The target is an HTH luxR-type domain-containing protein from unclassified Candidatus Gastranaerophilales, possibly a single domain of it.

Target sequence: MLGHEITNVKRENSKSILTGRELEYLSLASIGCENKMIGTILTVSKATVKKTFETVFVKLHARNRAHAVTIAFVHNILSEEIIRNITDKYSEKLQKYFYQD

Starting minibinder sequence: SERKAILLAAAILYSYLLQGNIEKAKKVLREALRLLGSPEKIKEYDKYVDEFFEEYEKVKKKEGKLPTFSFVYDKLEEAVEKAQNQ

Predicted structure:
């Protein structure tokens, strides 16, 4: 029993060091969203946002949010496609918070 | 490397546009053109910045909402290509 079934499972998990949900947090941070706003957009508590970023920082070996975003861009953890997808998915909530007219 | 620079610039540009900080958004776009464009086209960069924001405001007014990250990224890439003689 060698290889190929394990390869399929690992391929899905190894596509990203971050989970899809963690990518949402980091993508919103990369466009300047603060923890309160991220919590509102993702419908989670501010405490959950803080805890999620602590996990992301460990996974990326990041010292802070700015460093985590930089690491993610440099290593293609965040990409054009990922940021497009996430910002389009949450476009209405982003509009509500930033655009008032 | 260039694609990464465009992506980073687009994220920063979009962040300022979300905040309504048009002055800093223009500065970011000018810096992106200076970084990625041909020095031979430097006299045209203000034109490309003006064209970007004219289109941005036109879409914002037409749709009654902020243009998307996708729009901002695509228009930044267009401006860079103009600055490179594309």
């Amino acid at each position: 029993m060698l290889g190929h079934e394990i390869t399929n499972v690992k391929r899905e998990n190894s596509k990203s060091i971050l989970t899809g949900r963690e990518l949402e947090y980091l993508s919103l941070a990369s466009i300047g969203c603060e923890n309160k706003m991220i919590g509102t957009i993702l419908t989670v508590s501010k405490a959950t946002v803080k805890k999620t970023f602590e996990t992301v920082f460990v996974k990326l070996h990041a010292r802070n949010r700015a460093h985590a975003v930089t690491i993610a861009f440099v290593h293609n953890i965040l990409s054009e496609e990922i940021i497009r997808n996430i910002t389009d998915k949450y476009s209405e909530k982003l509009q509500k918070y930033f655009y008032q007219d | 490397s260039e694609r990464k620079a465009i992506l980073l610039a687009a994220a920063i540009l979009y962040s300022y546009l979300l905040q309504g900080n048009i002055e800093k958004a223009k500065k970011v776009l000018r810096e992106a053109l200076r970084l990625l464009g041909s020095p031979e086209k430097i006299k045209e960069y203000d034109k490309y910045v003006d064209e970007f924001f004219e289109e941005y405001e036109k879409v914002k007014k037409k749709e009654g909402k902020l243009p998307t990250f996708s729009f901002v990224y695509d228009k930044l890439e267009e401006a860079v290509e103009k600055a490179q003689n594309q």

All structures here are computed rather than measured, so every effect on binding is a prediction.

## Variant 1: K4H and L18V

With K4H and L18V, both in the binder's first helix, predicted affinity falls sharply. In the parent, here the starting design, K4 hydrogen-bonds to the backbone of target V74, and L18 packs against target I31 and F98. Histidine has less reach than lysine, and valine is a carbon shorter than leucine, so either contact could suffer. The variant cannot be placed reliably on the target, however, and neither edit is kept.

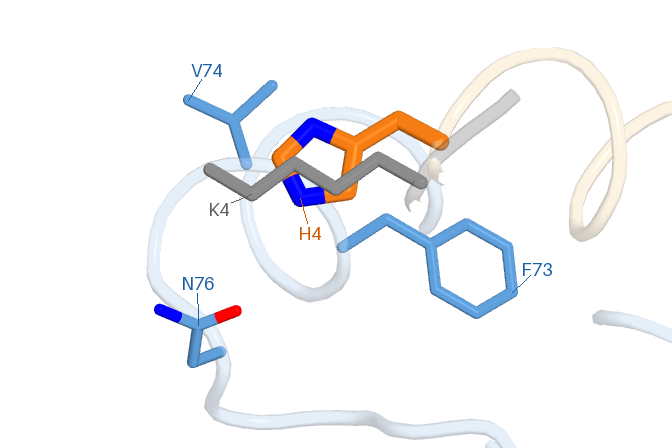
Binder edit K4H near target F73, V74 and N76, with the old side chain in gray, the new one in orange and target residues in blue. In every panel, a dashed line is a polar contact in that particular model; only those that persist from model to model count as bonds in the text.

## Variant 2: K65E and D74N

Combining K65E, in the binder loop before helix 4, with D74N, in that helix, lowers predicted affinity. Binder K65 only grazes target Q95 and Y99, whereas D74 forms a salt bridge with target R84. Asparagine keeps the shape of aspartate but lacks the charge that the bridge needs. That is a plausible cost, although the variant's binding mode is uncertain and the charge reversal at 65 may also contribute. The parent is unchanged.

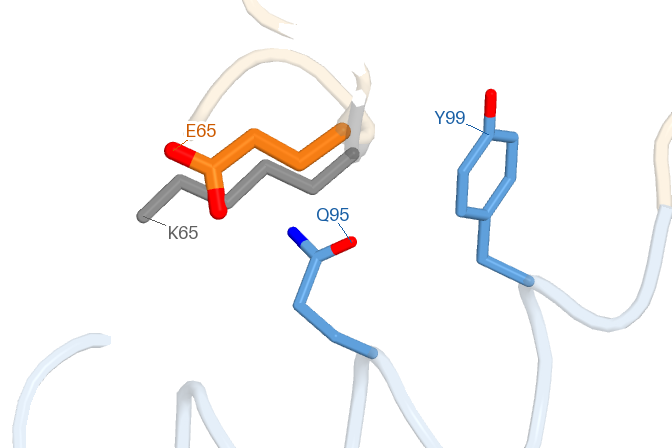
Binder edit K65E beside target Q95 and Y99.

## Variant 3: L18V and D74Y

Predicted affinity drops steeply when L18V is paired with D74Y. The first edit shortens the side chain lying against target I31 and F98, and the second puts a bulky, neutral ring in place of the acid facing target R84. Weakening two separate parts of the interface could explain why no dependable bound structure emerges. Both edits are discarded.

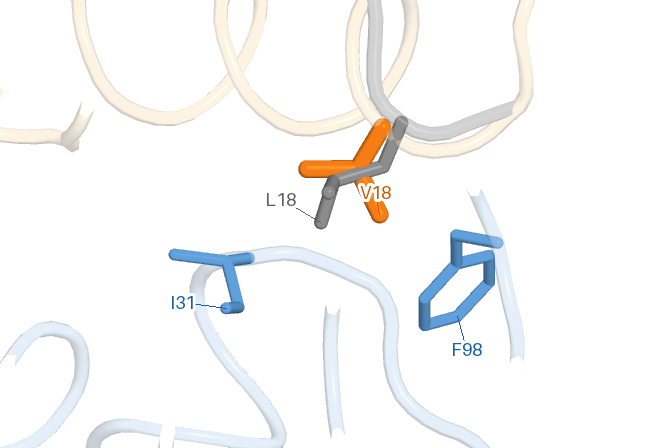
Binder edit L18V with target I31 and F98.

## Variant 4: L7V and K60R

The edits L7V, in binder helix 1, and K60R, in helix 3, bring a fall in predicted affinity. The parent's L7 nestles among target F73, S79 and E80, and its K60 rests on target Y99. Arginine preserves the positive charge, whereas valine may be too short to fill the space that leucine occupies. Without a trustworthy model of the complex, the two effects cannot be separated. The starting design remains the parent.

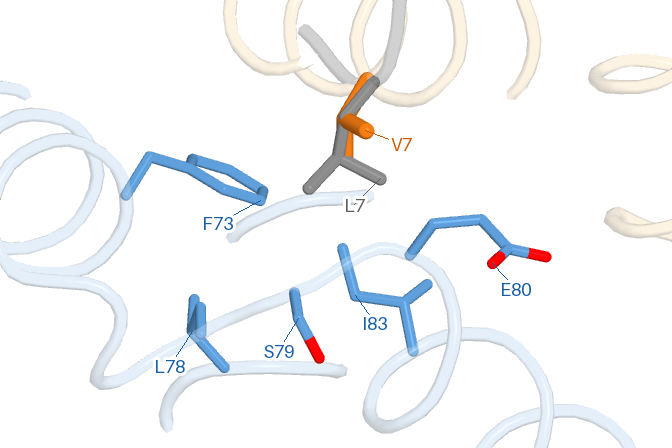
Binder edit L7V among target F73, L78, S79, E80 and I83.

## Variant 5: A11V

A11V, in the middle of binder helix 1, raises predicted affinity substantially. The alanine touches target F73, while the valine packs against target I31 instead. Other contacts along the helix shift too: binder L7 gains target I83, L18 gains target L94, and K4 adds a hydrogen bond to the backbone of target F73. Binder S15 stops packing on I31 but still bonds to its backbone. The added methyl groups probably fill nonpolar space that alanine leaves open and seat the helix more closely. This variant becomes the parent.

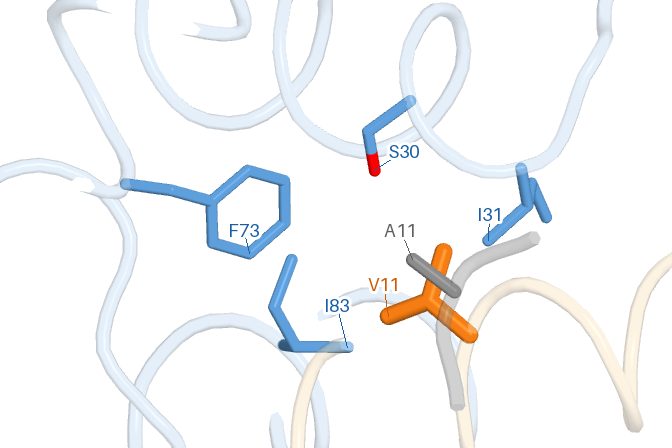
Binder edit A11V surrounded by target S30, I31, F73 and I83.

## Variant 6: T68I and Y73I

Predicted affinity rises when T68I, in the loop, and Y73I, in helix 4, are added to the binder. T68 makes only glancing contact with target D88 and S91, and the larger isoleucine packs against both. Binder Y73 hydrogen-bonds to target E80 and lies against E80 and R84, whereas I73 keeps only the packing on E80.

Elsewhere, binder L18 gains target Q95, L7 leaves target S79, and R3 comes close to the similarly charged target R84. Better packing at 68 may outweigh the lost hydrogen bond, but neither edit is tested alone. Both join A11V in the parent.

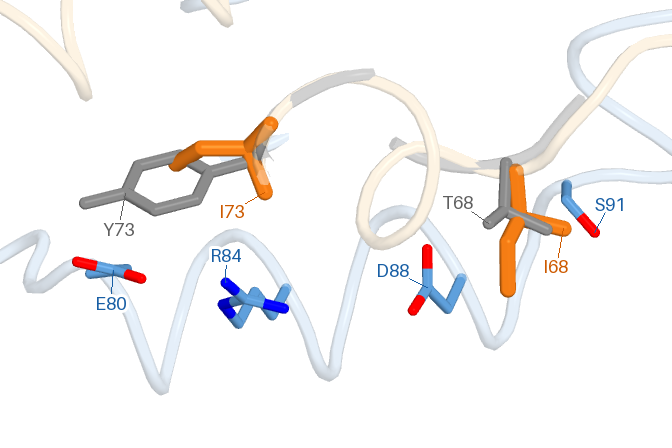
Binder edits Y73I and T68I with target E80, R84, D88 and S91.

## Variant 7: R3V and F69Y

R3V, at the start of binder helix 1, and F69Y, in helix 4, together cause a large fall in predicted affinity. Valine at 3 has no lasting contact with the target, so the salt bridge to target E80 disappears, along with the potential repulsion from R84. Binder Y69 keeps the phenylalanine's packing on target I83, R84 and T87 and its backbone hydrogen bond to D88.

Despite some new packing along helix 1, binder K4 and L8 lose contacts with target F73, and K65 loses a salt bridge to target E92. The missing interactions may explain the fall, though a cost of accommodating the tyrosine hydroxyl cannot be excluded. Neither edit is carried forward.

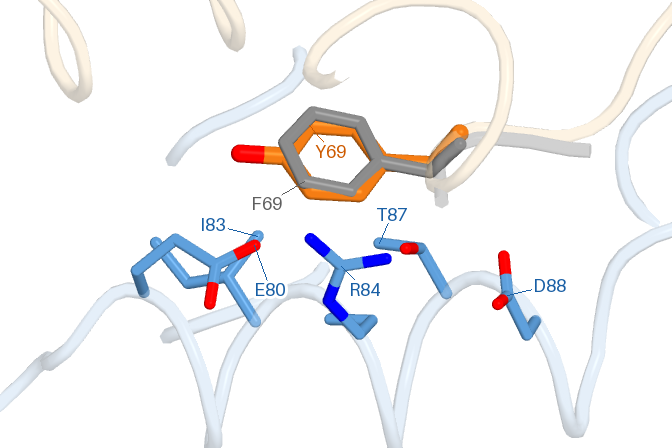
Binder edit F69Y with target E80, I83, R84, T87 and D88.

## Variant 8: S15I and L18V

For S15I with L18V, a turn apart on binder helix 1, predicted affinity falls markedly. The parent's S15 hydrogen-bonds to the backbone of target I31, which an isoleucine side chain cannot do, and its L18 now packs on target L94, Q95 and F98. The variant has no convincing placement and is set aside. Every variant containing L18V suffers a large predicted loss, which suggests that leucine's reach matters, although a second edit is always present.

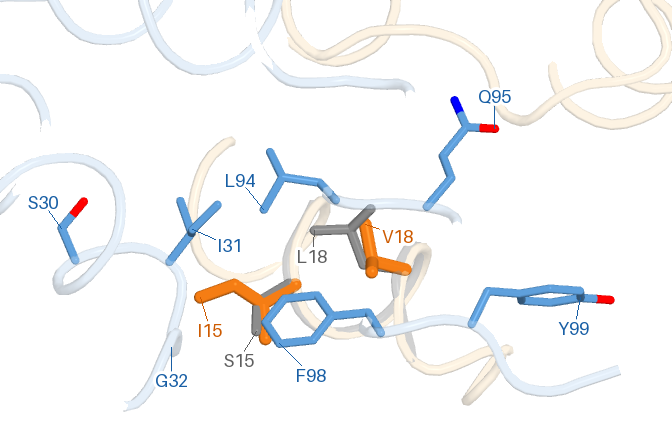
Binder edits L18V and S15I, laid onto the parent's pose, near target S30, I31, G32, L94, Q95, F98 and Y99.

## Variant 9: A5I

A5I leaves predicted affinity essentially unchanged. The position lies in binder helix 1, but neither alanine nor isoleucine makes sustained contact with the target. Extra nonpolar bulk apparently offers little here because it has no target surface to cover. The parent keeps A5.

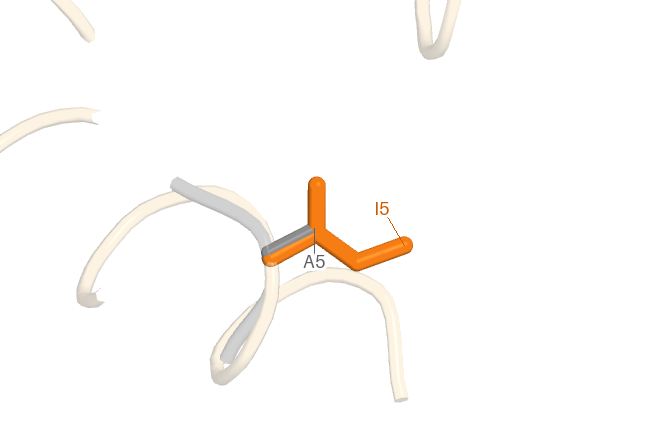
Binder edit A5I, with no target residue close enough to be drawn.

## Variant 10: S70Y and D74Y

A steep fall in predicted affinity follows S70Y and D74Y, on successive turns of binder helix 4. In the parent, S70 hydrogen-bonds to target R84 and D88, with its backbone also bonding to D88, while D74 pairs with R84. The tyrosines remove the negative charge and probably crowd this compact polar network, although the variant's position on the target is unresolved. Both edits are dropped.

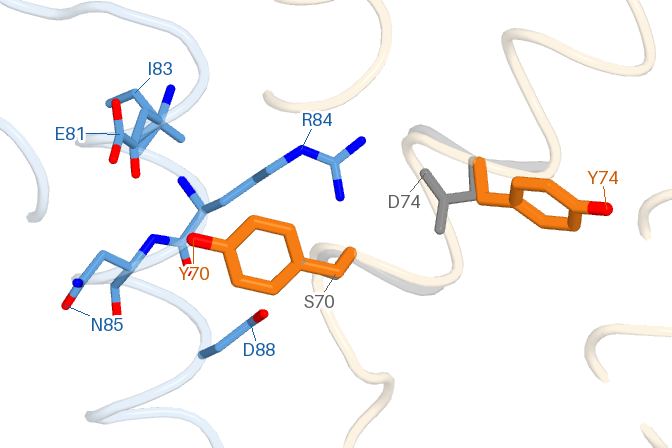
Binder edits S70Y and D74Y, laid onto the parent's pose, near target E81, I83, R84, N85 and D88.

## Variant 11: R3S and S70N

With R3S and S70N in the binder, predicted affinity falls. Serine at 3 gives up the salt bridge to target E80 and finds no stable replacement. N70 merely rests against target R84, without the serine's hydrogen bonds to R84 and D88, so polarity alone appears insufficient there. Helix 1 also trades contacts, gaining packing on target S30, I31 and S79 while binder L7 loses target I83 and L18 loses target L94 and Q95. Either edit could be responsible, and the parent stands.

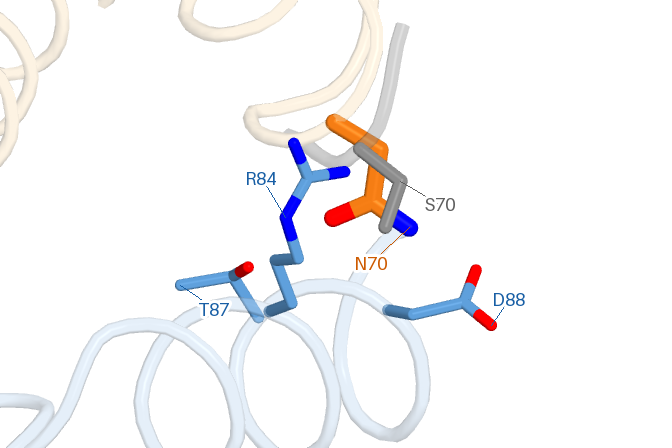
Binder edit S70N beside target R84, T87 and D88.

## Variant 12: S70K

On its own, S70K lowers predicted affinity sharply. Lysine could in principle pair with target D88, but it also puts a long, positive side chain beside target R84, where the binder's serine hydrogen-bonds to both. No reliable bound arrangement is found. Taken with the tyrosine and asparagine variants, this suggests that the site suits a small hydroxyl side chain. S70 is retained.

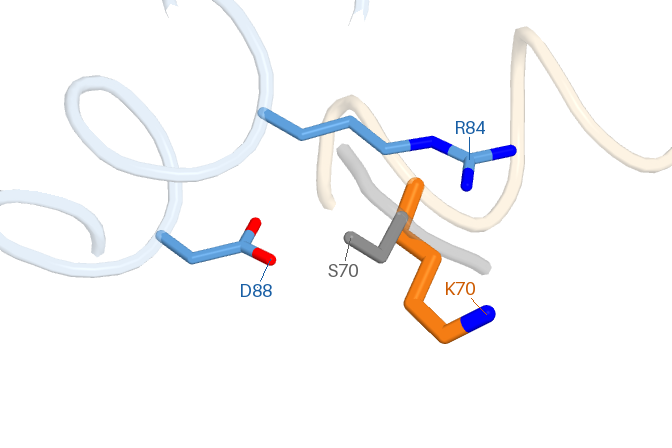
Binder edit S70K with target R84 and D88.

## Variant 13: V11T

Predicted affinity falls with V11T. The binder's threonine still packs on target I31 and also touches target I83, so lost contacts do not explain the result. Threonine is shaped like valine but has a hydroxyl in place of one methyl, and burying that polar group among isoleucines probably costs hydration without adequate return. With A11V, this points to a need for both bulk and nonpolar character. The parent keeps valine.

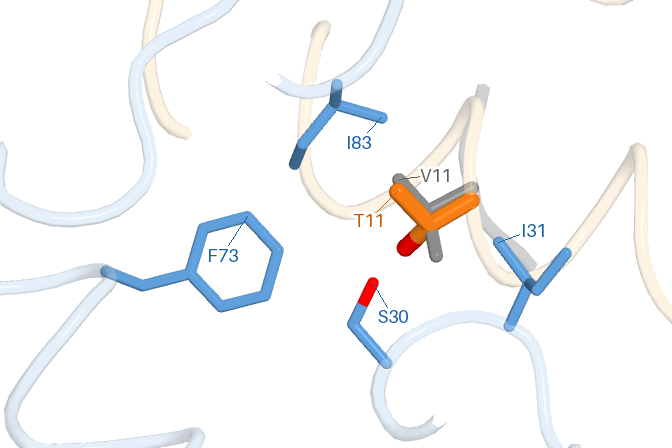
Binder edit V11T among target S30, I31, F73 and I83.

## Variant 14: Q19M and D74E

Pairing Q19M, at the end of binder helix 1, with D74E produces a large drop in predicted affinity. Methionine packs on target F98, which glutamine only brushes. Glutamate at 74 keeps the charge but no longer holds target R84 or any other target residue, suggesting that the salt bridge depends on side-chain length. Among other shifts, binder F69 loses target T87 and L18 loses target Q95. The broken bridge is a likely contributor, though D74E is not isolated. Neither edit is adopted.

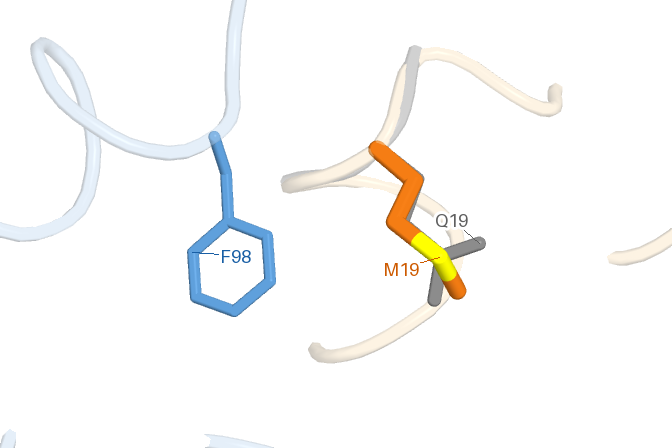
Binder edit Q19M next to target F98.

## Variant 15: L7K

The single edit L7K makes predicted affinity fall steeply. Binder L7 packs against target F73, E80 and I83, and the lysine variant yields no credible complex. Although E80 offers an opposite charge, the site is largely nonpolar and would probably bury the lysine's charged tip. The earlier loss with L7V and K60R is also consistent with a preference for leucine, which stays in the parent.

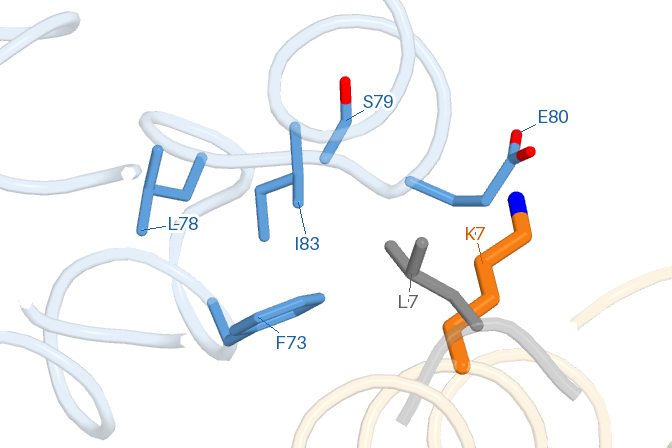
Binder edit L7K near target F73, L78, S79, E80 and I83.

## Variant 16: K4L and E77R

K4L, in binder helix 1, and E77R, in helix 4, raise predicted affinity. Leucine exchanges the lysine's hydrogen bonds to the backbone of target F73 and V74 for packing on F73. Binder E77 has no persistent target contact, but R77 forms a salt bridge with target E80, at the price of lying near the positive R84. Binder R3 relinquishes both that bridge and its own proximity to R84. The gain may come from covering F73, from a better-placed partner for E80, or from both. Both edits are kept.

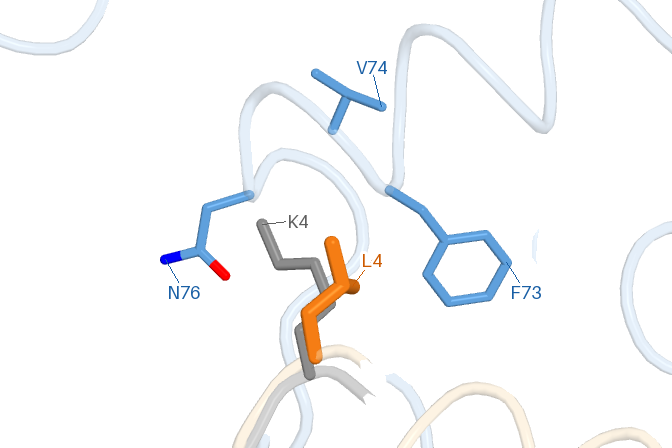
Binder edit K4L beside target F73, V74 and N76.

## Final design and target preferences

Variant 16 is the best design overall. It carries K4L, A11V, T68I, Y73I and E77R, and its predicted affinity is far above that of the starting design, with a confidently modelled interface.

Final sequence: SERLAILLAAVILYSYLLQGNIEKAKKVLREALRLLGSPEKIKEYDKYVDEFFEEYEKVKKKEGKLPIFSFVIDKLREAVEKAQNQ

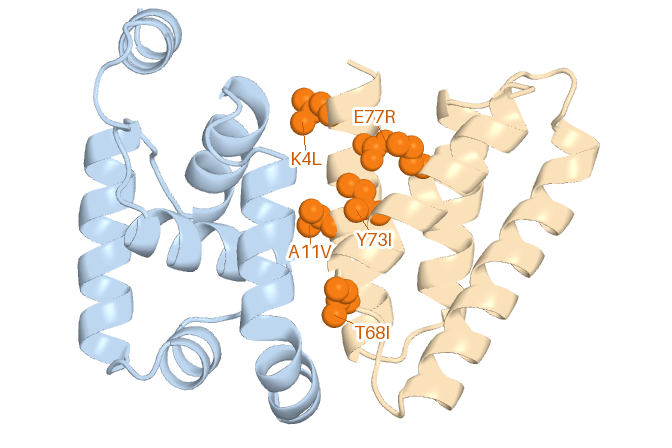
The final complex, with the target in pale blue, the binder in pale orange and side chains that differ from the start as orange spheres.

The predictions favor a mostly nonpolar face on binder helix 1. Leucines at 4, 7 and 8 cover target F73, with L7 extending to I83. Binder V11 and Y14 meet target I31, S15 bonds to its backbone, and L18 reaches target L94 and F98. Valine at 11 has the clearest support, outperforming both alanine and threonine in single edits.

On the loop and helix 4, the models favor packing combined with precisely placed polar groups. Binder L66 lies on target Q95, I68 on D88 and S91, F69 on I83, R84 and T87, and I73 on E80. A serine at binder position 70 suits target R84 and D88, an aspartate at 74 suits R84, and basic residues at 65 and 77 complement target E92 and E80.

Single edits argue against a lysine at binder position 7 or 70 and a hydroxyl at 11. Paired edits argue, less conclusively, against shortening L7 or L18, replacing D74 even with glutamate, and leaving target E80 without a positive partner. Nonpolar bulk away from the interface, as at binder position 5, brings no predicted benefit.